# Mutating a nanobody against a bacterial transferase

The target was a bacterial transferase, possibly a single domain of it: MELADVVVTRGGANTIFELLAMAKLHLIVPLGREASRGDQIENAAYFVQKGYAEELQESDLTLESLEEKLSHLLSHKDQYQASMKASTELKSLADFYDLLRKDLA

The starting nanobody, numbered sequentially rather than by an antibody scheme: EVQLVESGGGLVQAGGSLRLSCAASGFPVSDYGMGWYRQAPGKQRVVVASILLDDIPVYANSVKGRFTISRDNAKNTVYLQMNSLKPEDTAVYYCARLSRGDPLRAESWGQGTQVTVSS

Folding the sequences together gives this model.
């Protein structure tokens, strides 16, 4: 309900790393491949795989699907925050960018 | 003082188009989620479209693919392009500023503009 509870973002790497560092709940709505060359889609997939965030593709985004994802994040807040706090990516931003590029290559 | 002033409503035949405008003052539209809501006679006010931070648009299922929300930060104005209008779209349309804490909750409203779609 509060702004501090969940952030909705496009998923630029700098933004999601900052949210990870703060253990801030977030939902990623990546730009499509035509607009971002797929970088945001891949960033979102990585964060979802790690249990840091949830995603919604813009083609699936409605008021109903948004509400469902926000409710899911809030009801599982402790799980997402525990995963983010346990993240080794918080140790180095440079290593985080290298990890993302390596996984995508 | 936060003010939201809607315009662009009117009478249009089914299948037609209208563009609604919402001129905002007292705050930059770039800093908030903004939304369009509608209220049909005898019904409750419901959300139609929202534009969140980072220009993420969200639509009700009933209008997705027909309506497009956008904003022009330089003019401090939010738009709703309504295409393929149906009689069921007849309502008073309200511009809203969304809560910073909850993108599903409006906190400020305009006075509304009437849209009437004849069959």
């Amino acid at each position: 309900m509060e702004l501090a509870d969940v952030v909705v973002t496009r998923g630029g790497a700098n933004t999601i790393f900052e949210l990870l560092a703060m253990a801030k709940l977030h939902l990623i709505v990546p730009l499509g491949r035509e607009a971002s060359r797929g970088d945001q889609i891949e960033n979102a997939a990585y964060f979802v795989q790690k249990g840091y965030a949830e995603e919604l593709q813009e083609s699936d985004l409605t008021l109903e699907s948004l509400e469902e994802k926000l409710s899911h994040l809030l009801s599982h807040k402790d799980q997402y925050q525990a995963s983010m706090k346990a993240s080794t990516e918080l140790k180095s931003l440079a290593d985080f960018y290298d990890l993302l590029r390596k996984d995508l290559a | 003082e936060v003010q939201l002033v809607e315009s662009g409503g009117g009478l249009v035949q089914a299948g037609g188009s209208l563009r609604l405008s919402c001129a905002a003052s007292g705050f930059p539209v770039s800093d908030y989620g903004m939304g369009w809501y509608r209220q049909a006679p005898g019904k409750q006010r419901v959300v139609v479209a929202s534009i969140l931070l980072d220009d993420i648009p969200v639509y009700a299922n009933s209008v997705k693919g027909r309506f497009t929300i956008s904003r022009d930060n330089a003019k401090n104005t939010v738009y709703l392009q309504m295409n393929s209008l149906k009689p069921e779209d007849t309502a008073v349309y309200y511009c809203a500023r969304l809560s910073r804490g909850d993108p599903l909750r409006a906190e400020s409203w305009g006075q509304g503009t009437q849209v009437t779609v004849s069959s």

Every structure and outcome described here came from computation, and no affinity was measured.

## Variant 1: P57R/V58A

Both mutations were in the nanobody's CDR2. P57 had only grazed target R10, E58 and L61, while V58 had rested against target L61, T62, L63 and L66.

Predicted binding was much stronger than for the starting nanobody, and this variant became the working design. R57 merely brushed target L61, A58 kept contact with L61 and L63, and binder D54 gained a backbone hydrogen bond to target R10. A smaller residue at 58 may have let the strand settle more comfortably, or removing proline may have freed its backbone. This variant alone could not separate the two.

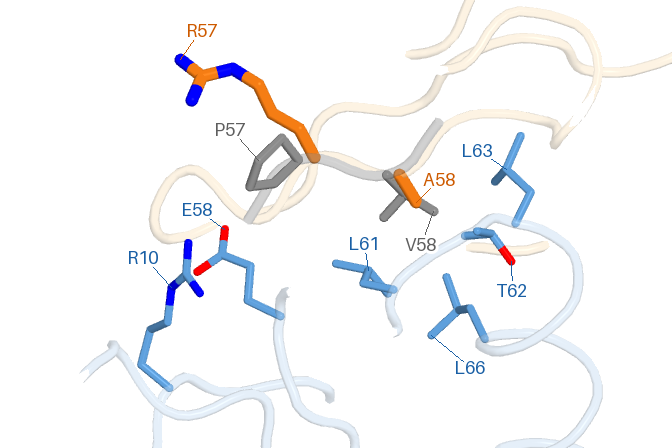
P57R and V58A near target R10, E58, L61, T62, L63 and L66, with old side chains in gray, new ones in orange and target residues in blue. Only one of the repeated predictions is pictured each time, with dashes for its possible hydrogen bonds; the discussion ignores those that don't recur across predictions.

## Variant 2: I56W/R105I

I56 in CDR2 had nestled among target V8, T9, R10 and V29. R105 in CDR3 had no lasting contact with the target.

The calculation strongly disfavored the pair, and it was dropped. The complex could no longer be modelled with confidence, so there were no new contacts to inspect. Tryptophan was plausibly too bulky for the space isoleucine had filled, although R105I could have contributed.

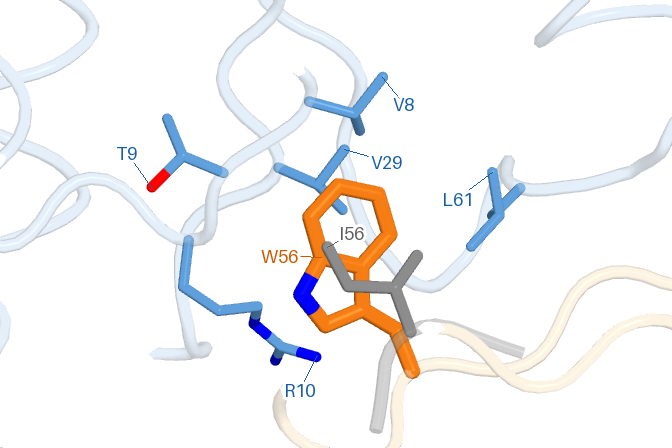
I56W with target V8, T9, R10, V29 and L61.

## Variant 3: S50T/S99K

S50 in CDR2 had lightly touched target L63, and S99 in CDR3 had no regular partner on the target.

Predicted binding was essentially unchanged, so the working design stayed as it was. T50 made fuller contact with target L63, K99 found no partner, and binder G101 gained a main-chain hydrogen bond with target V6. These additions apparently mattered little.

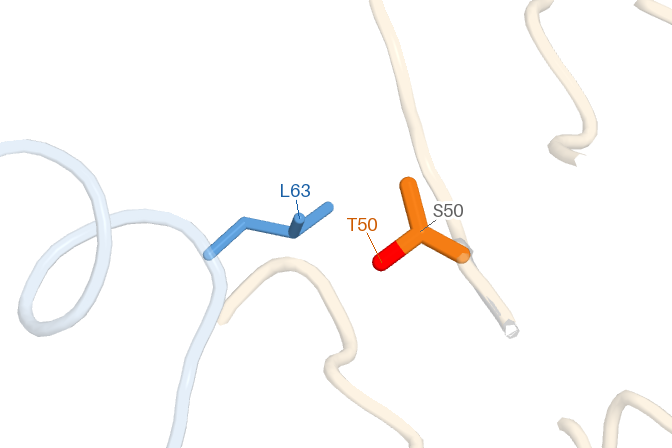
S50T beside target L63.

## Variant 4: A58V

This mutation restored the original valine in CDR2 while keeping R57. A58 had been lying against target L61 and L63.

Computed binding went down, and alanine was retained. Valine again reached target T62 and L66 as well as L61 and L63, but backbone hydrogen bonds were lost from binder D54 to target R10, binder Y59 to target L63, and binder N61 to target E64. The branched side chain probably propped the strand away from its best register. This comparison showed that alanine at 58 helped in its own right, despite touching less of the target.

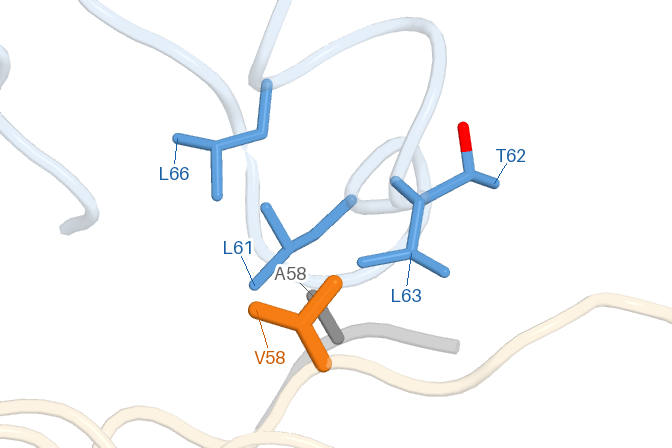
A58V with target L61, T62, L63 and L66.

## Variant 5: A58F/R105I

Here A58, in contact with target L61 and L63, became phenylalanine. R105, which had no stable target contact, became isoleucine.

The result was a large predicted loss, and neither mutation was kept. F58 touched target L61, L63 and L66, and I105 stayed uninvolved, while framework residue N61 lost both its hydrogen bond and its packing with target E64. Excess bulk at 58 was the likeliest explanation, consistent with valine, though R105I was not excluded.

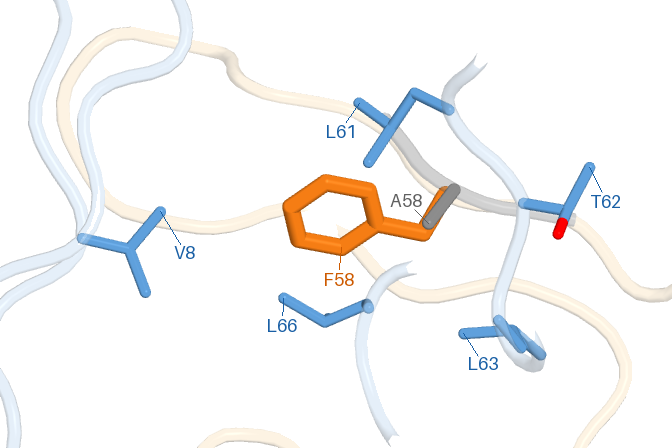
A58F among target V8, L61, T62, L63 and L66.

## Variant 6: S50R

The small CDR2 serine that skimmed target L63 was replaced by a long, positively charged arginine.

The calculation showed no real preference, and S50 stayed. R50 lay against target L63 and formed a salt bridge with E67, and binder L52 picked up target L66. Meanwhile, binder D55 lost its backbone hydrogen bond to target R10, and binder N61 lost its hold on target E64. The gains and losses may simply have cancelled.

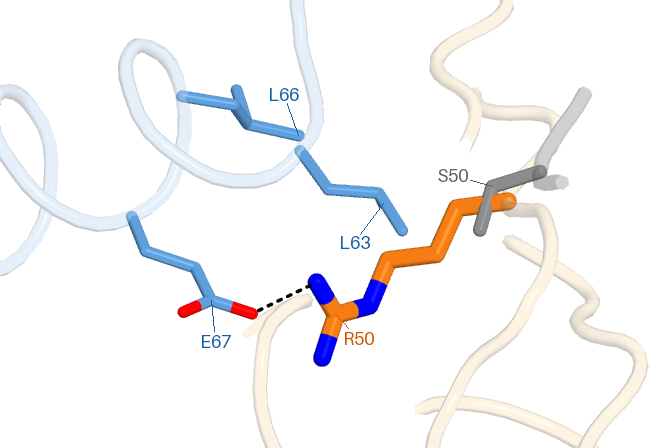
S50R near target L63, L66 and E67.

## Variant 7: I56S/D102V

I56 had filled the space between target V8, T9, R10 and V29, while D102 in CDR3 had leaned on target M1.

Predicted binding was far weaker, and the variant was discarded. No reliable arrangement of the complex emerged. A small polar serine would be expected to leave the target's valines poorly covered, which made I56S the main suspect, but the effect of D102V was not separated from it.

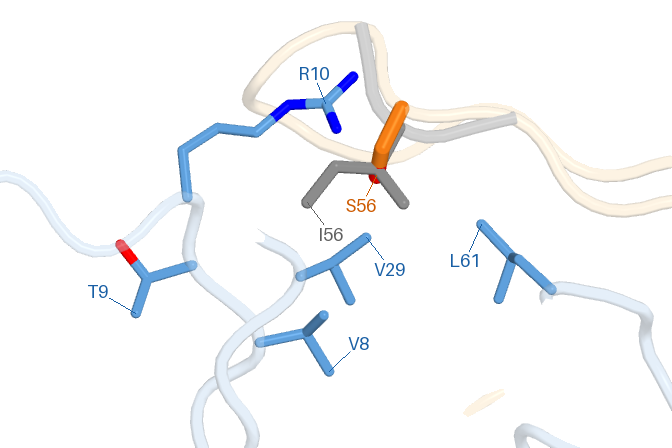
I56S, with the variant laid onto the earlier design's pose, beside target V8, T9, R10, V29 and L61.

## Variant 8: R105N

This time R105 was mutated alone, to a neutral, polar asparagine. The CDR3 arginine had made no persistent contact with the target.

Computed binding held about level, and the mutation was not adopted. N105 did not engage the target either. The arginine thus seemed dispensable, which pointed toward positions 56 and 58 in the earlier pairs containing R105I, without clearing isoleucine itself.

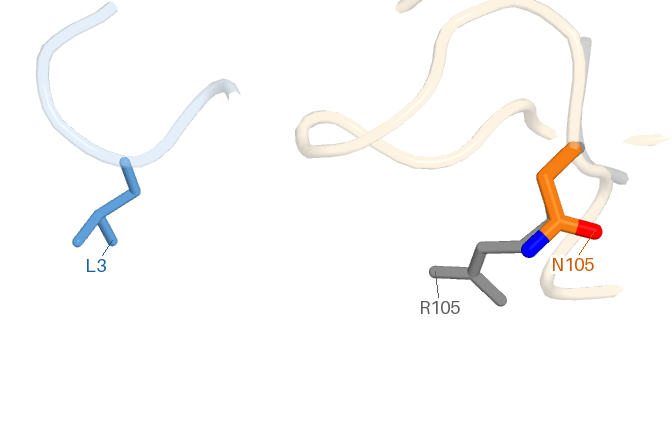
R105N with target L3.

## Variant 9: R57Q

R57 in CDR2, which had only a glancing contact with target L61, became glutamine.

There was no appreciable predicted gain or loss, so R57 remained. Glutamine touched target L61 just as lightly. A positive charge was evidently not needed here, and if P57R had helped earlier, removal of the proline was the more plausible reason.

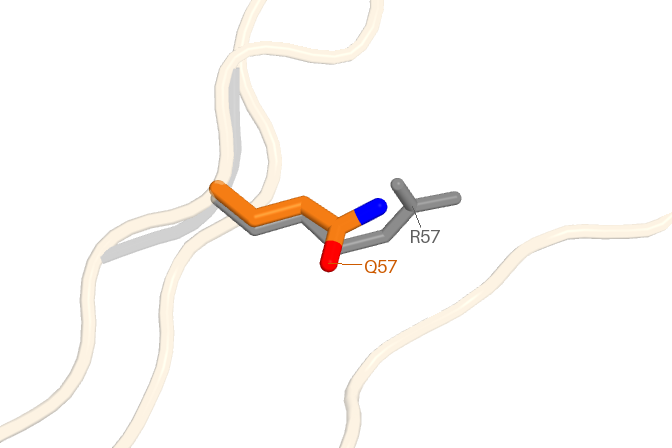
R57Q, with no target residue close enough to be drawn.

## Variant 10: D54R/Y59A

Both positions were in CDR2. D54 had rested against target R10 and made a backbone hydrogen bond to it, and Y59 had paired main chain to main chain with target L63.

Predicted binding was reduced, and the working design was left alone. Both backbone bonds survived, but R54 no longer packed against target R10. Binder A58 gained contact with target T62, and framework K64 lost its hydrogen bond to the backbone of target L61. Placing an arginine beside target R10 may have caused repulsion, although removal of the tyrosine ring could also have mattered.

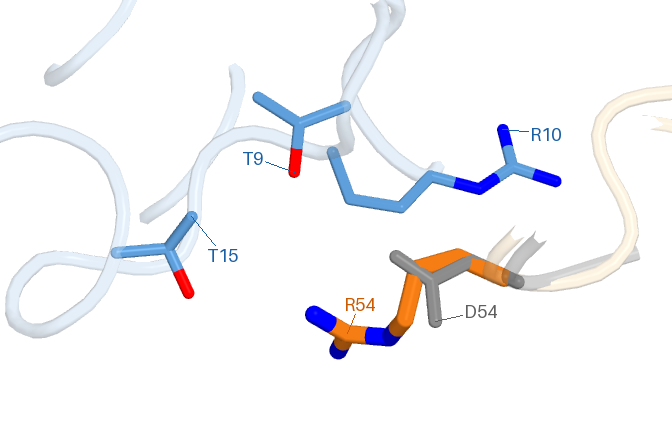
D54R near target T9, R10 and T15.

## Variant 11: S50T/G101Y

S50 in CDR2 had just reached target L63. G101 in CDR3 had made faint contact with the target loop at L3, A4, D5 and V6.

Predicted binding stayed about the same, and neither mutation was carried forward. T50 again sat against target L63, while Y101 covered target L3 and formed a main-chain hydrogen bond with D5. The contacts did not explain why these additions brought no benefit.

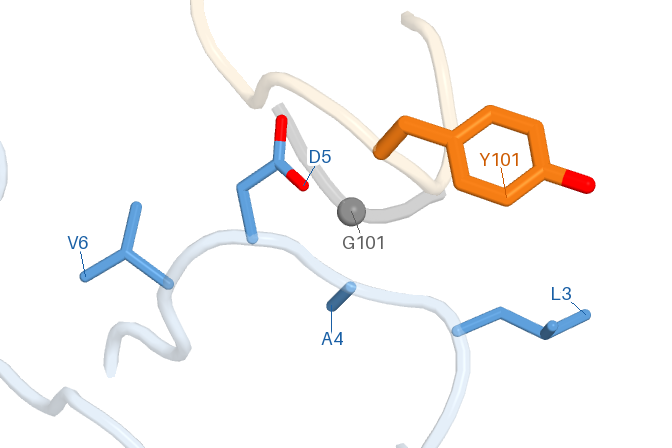
G101Y alongside target L3, A4, D5 and V6.

## Variant 12: R105A

R105 in CDR3, still without a steady partner on the target, was trimmed to alanine.

The calculation was indifferent, and arginine stayed. A105 likewise made no lasting contact. Together with the asparagine result, this suggested that neither length nor charge mattered much at this position.

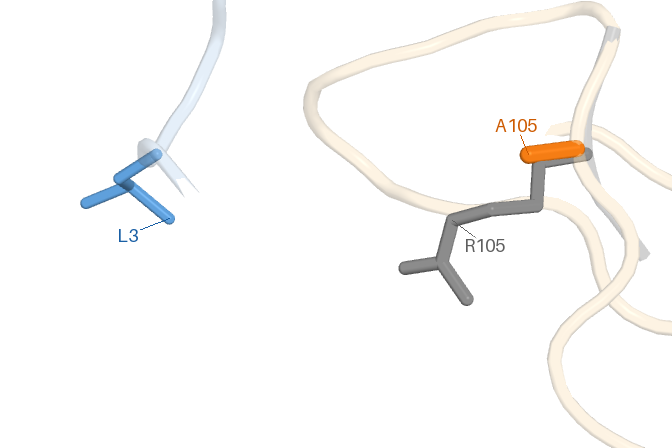
R105A with target L3.

## Variant 13: A58V/P103G

A58 in CDR2 had contacted target L61 and L63, and P103 in CDR3 had sat against L70 on the target's helix.

Computed binding fell sharply, and the pair was rejected. V58 again spread onto target T62 and L66, and binder N61 again lost its hydrogen bond to target E64. G103 had no stable contact, and neighboring L104 came away from target E67. Since the loss exceeded that of A58V alone, P103G probably added a cost, by removing a nonpolar ring and loosening the loop.

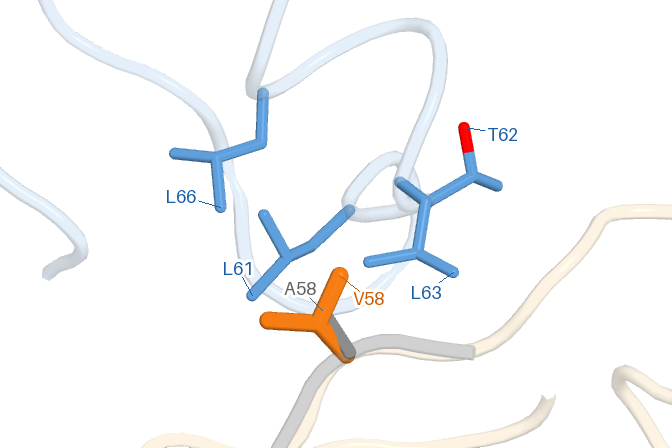
A58V against target L61, T62, L63 and L66.

## Variant 14: D54E

This CDR2 mutation kept the negative charge and lengthened the side chain by one methylene. D54 had lain against target R10 and made a backbone hydrogen bond to it.

Predicted binding was improved, and the variant became the new working design. E54 hydrogen-bonded to target T9 and to the backbone of R10, and it packed against both. The extra reach likely let it engage this strand end and loop more fully while keeping an acid near the arginine. That also fitted the predicted loss with the pair containing D54R.

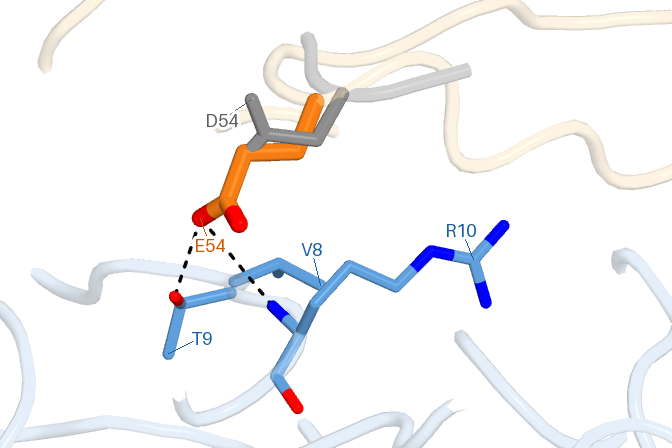
D54E beside target V8, T9 and R10.

## Variant 15: I56L

In the design now carrying E54, I56 was exchanged for its isomer leucine. It had been in contact with target V8, T9, R10 and V29.

The swap was disfavored by the calculation, so isoleucine stayed. Leucine touched the same target residues, and the contacts alone did not account for the difference. Isoleucine branches closer to the backbone, which may have given a snugger fit or better supported an extended strand.

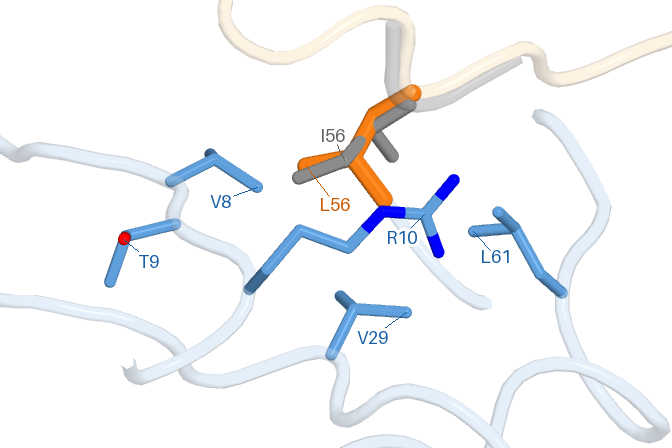
I56L among target V8, T9, R10, V29 and L61.

## Variant 16: R100P

R100 in CDR3, which had only skimmed target L3, became proline.

Predicted binding hardly moved, and the mutation was left out. P100 had no consistent target contact. The faint touch on L3 was apparently worth little, and the loop seemed to tolerate a more restricted backbone here.

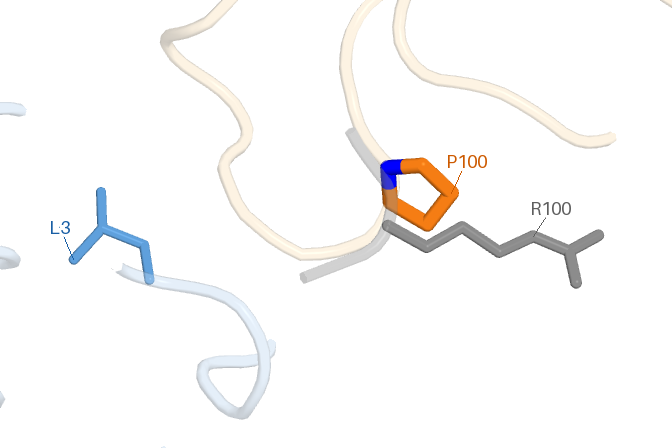
R100P near target L3.

## Variant 17: I56M

I56, seated among target V8, T9, R10 and V29, was replaced by the unbranched, flexible methionine.

This gave a predicted loss, and I56 was kept. M56 reached the same residues and binder A58 gained target T62, but binder L52 lost contact with target V8, and binder E54 no longer packed against target T9. As with leucine, hydrophobicity alone seemed insufficient, and isoleucine's shape may also have helped its neighbors sit well.

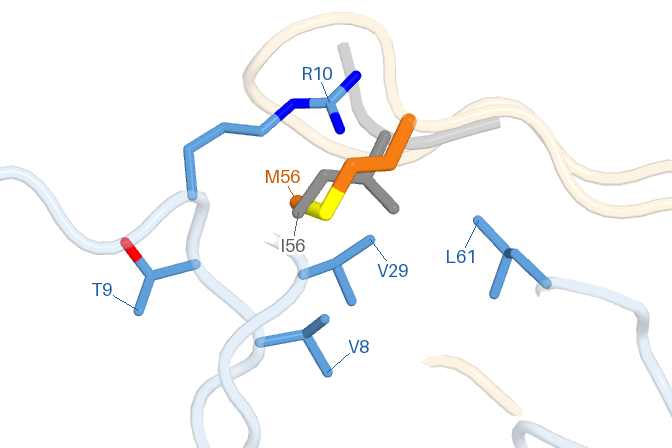
I56M among target V8, T9, R10, V29 and L61.

## Variant 18: Y59V

Y59 in CDR2, whose main chain was hydrogen-bonded to that of target L63, became valine.

Computed binding was about the same, and tyrosine remained. The main-chain bond persisted, binder A58 and N61 gained contact with target T62, and binder K64 lost its bond to the backbone of target L61. A contact made through the backbone plausibly did not require the ring. This made D54R the likelier cause of the loss with D54R/Y59A, though alanine at 59 was never tested alone.

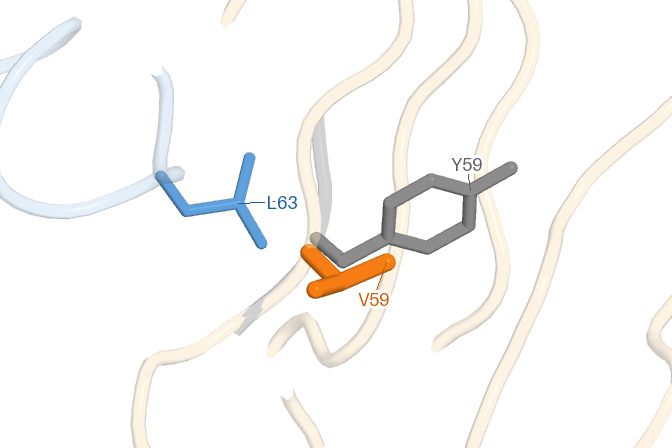
Y59V beside target L63.

## The final design and what the target wants

The best design overall was D54E/P57R/V58A, with a confidently modelled interface and far stronger predicted binding than the starting nanobody.

Its sequence: EVQLVESGGGLVQAGGSLRLSCAASGFPVSDYGMGWYRQAPGKQRVVVASILLEDIRAYANSVKGRFTISRDNAKNTVYLQMNSLKPEDTAVYYCARLSRGDPLRAESWGQGTQVTVSS

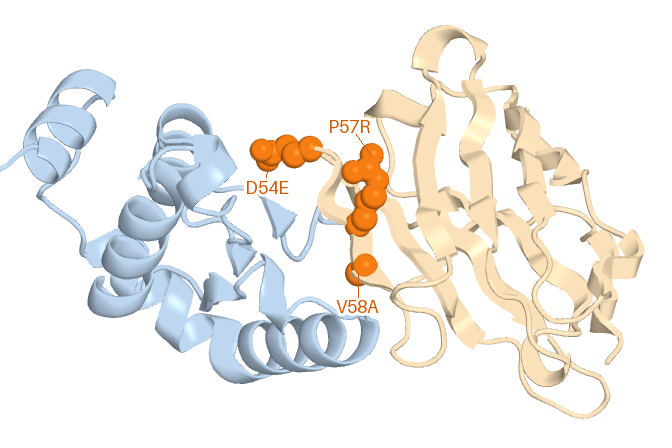
The whole final complex, with the target in pale blue, the binder in pale orange and side chains that differ from the start as orange spheres.

The predictions favored an interface carried mainly by CDR2. Against target V8, T9, R10 and V29, they preferred isoleucine at binder position 56, even over leucine and methionine. At 54 they preferred glutamate, long enough to bond with both target T9 and R10. Binder L52 and D55 supported this patch by contacting target V8 and R10, respectively.

Against target L61 and L63, the calculations favored a small alanine at binder position 58, apparently because it allowed the backbone hydrogen bonds from binder Y59 to target L63 and from binder N61 to target E64. Framework V47 and K64 added contacts nearby. In CDR3, nonpolar P103 and L104 covered the target helix around L66, E67 and L70, and looked worth preserving.

The changes tried at binder positions 50, 99, 100 and 101 made little predicted difference, as did R57Q, Y59V, R105N and R105A, even where they added contacts. The predictions argued against reshaping I56 or enlarging A58 and, less certainly because the evidence came from paired mutations, against a positive charge at 54 or glycine at 103.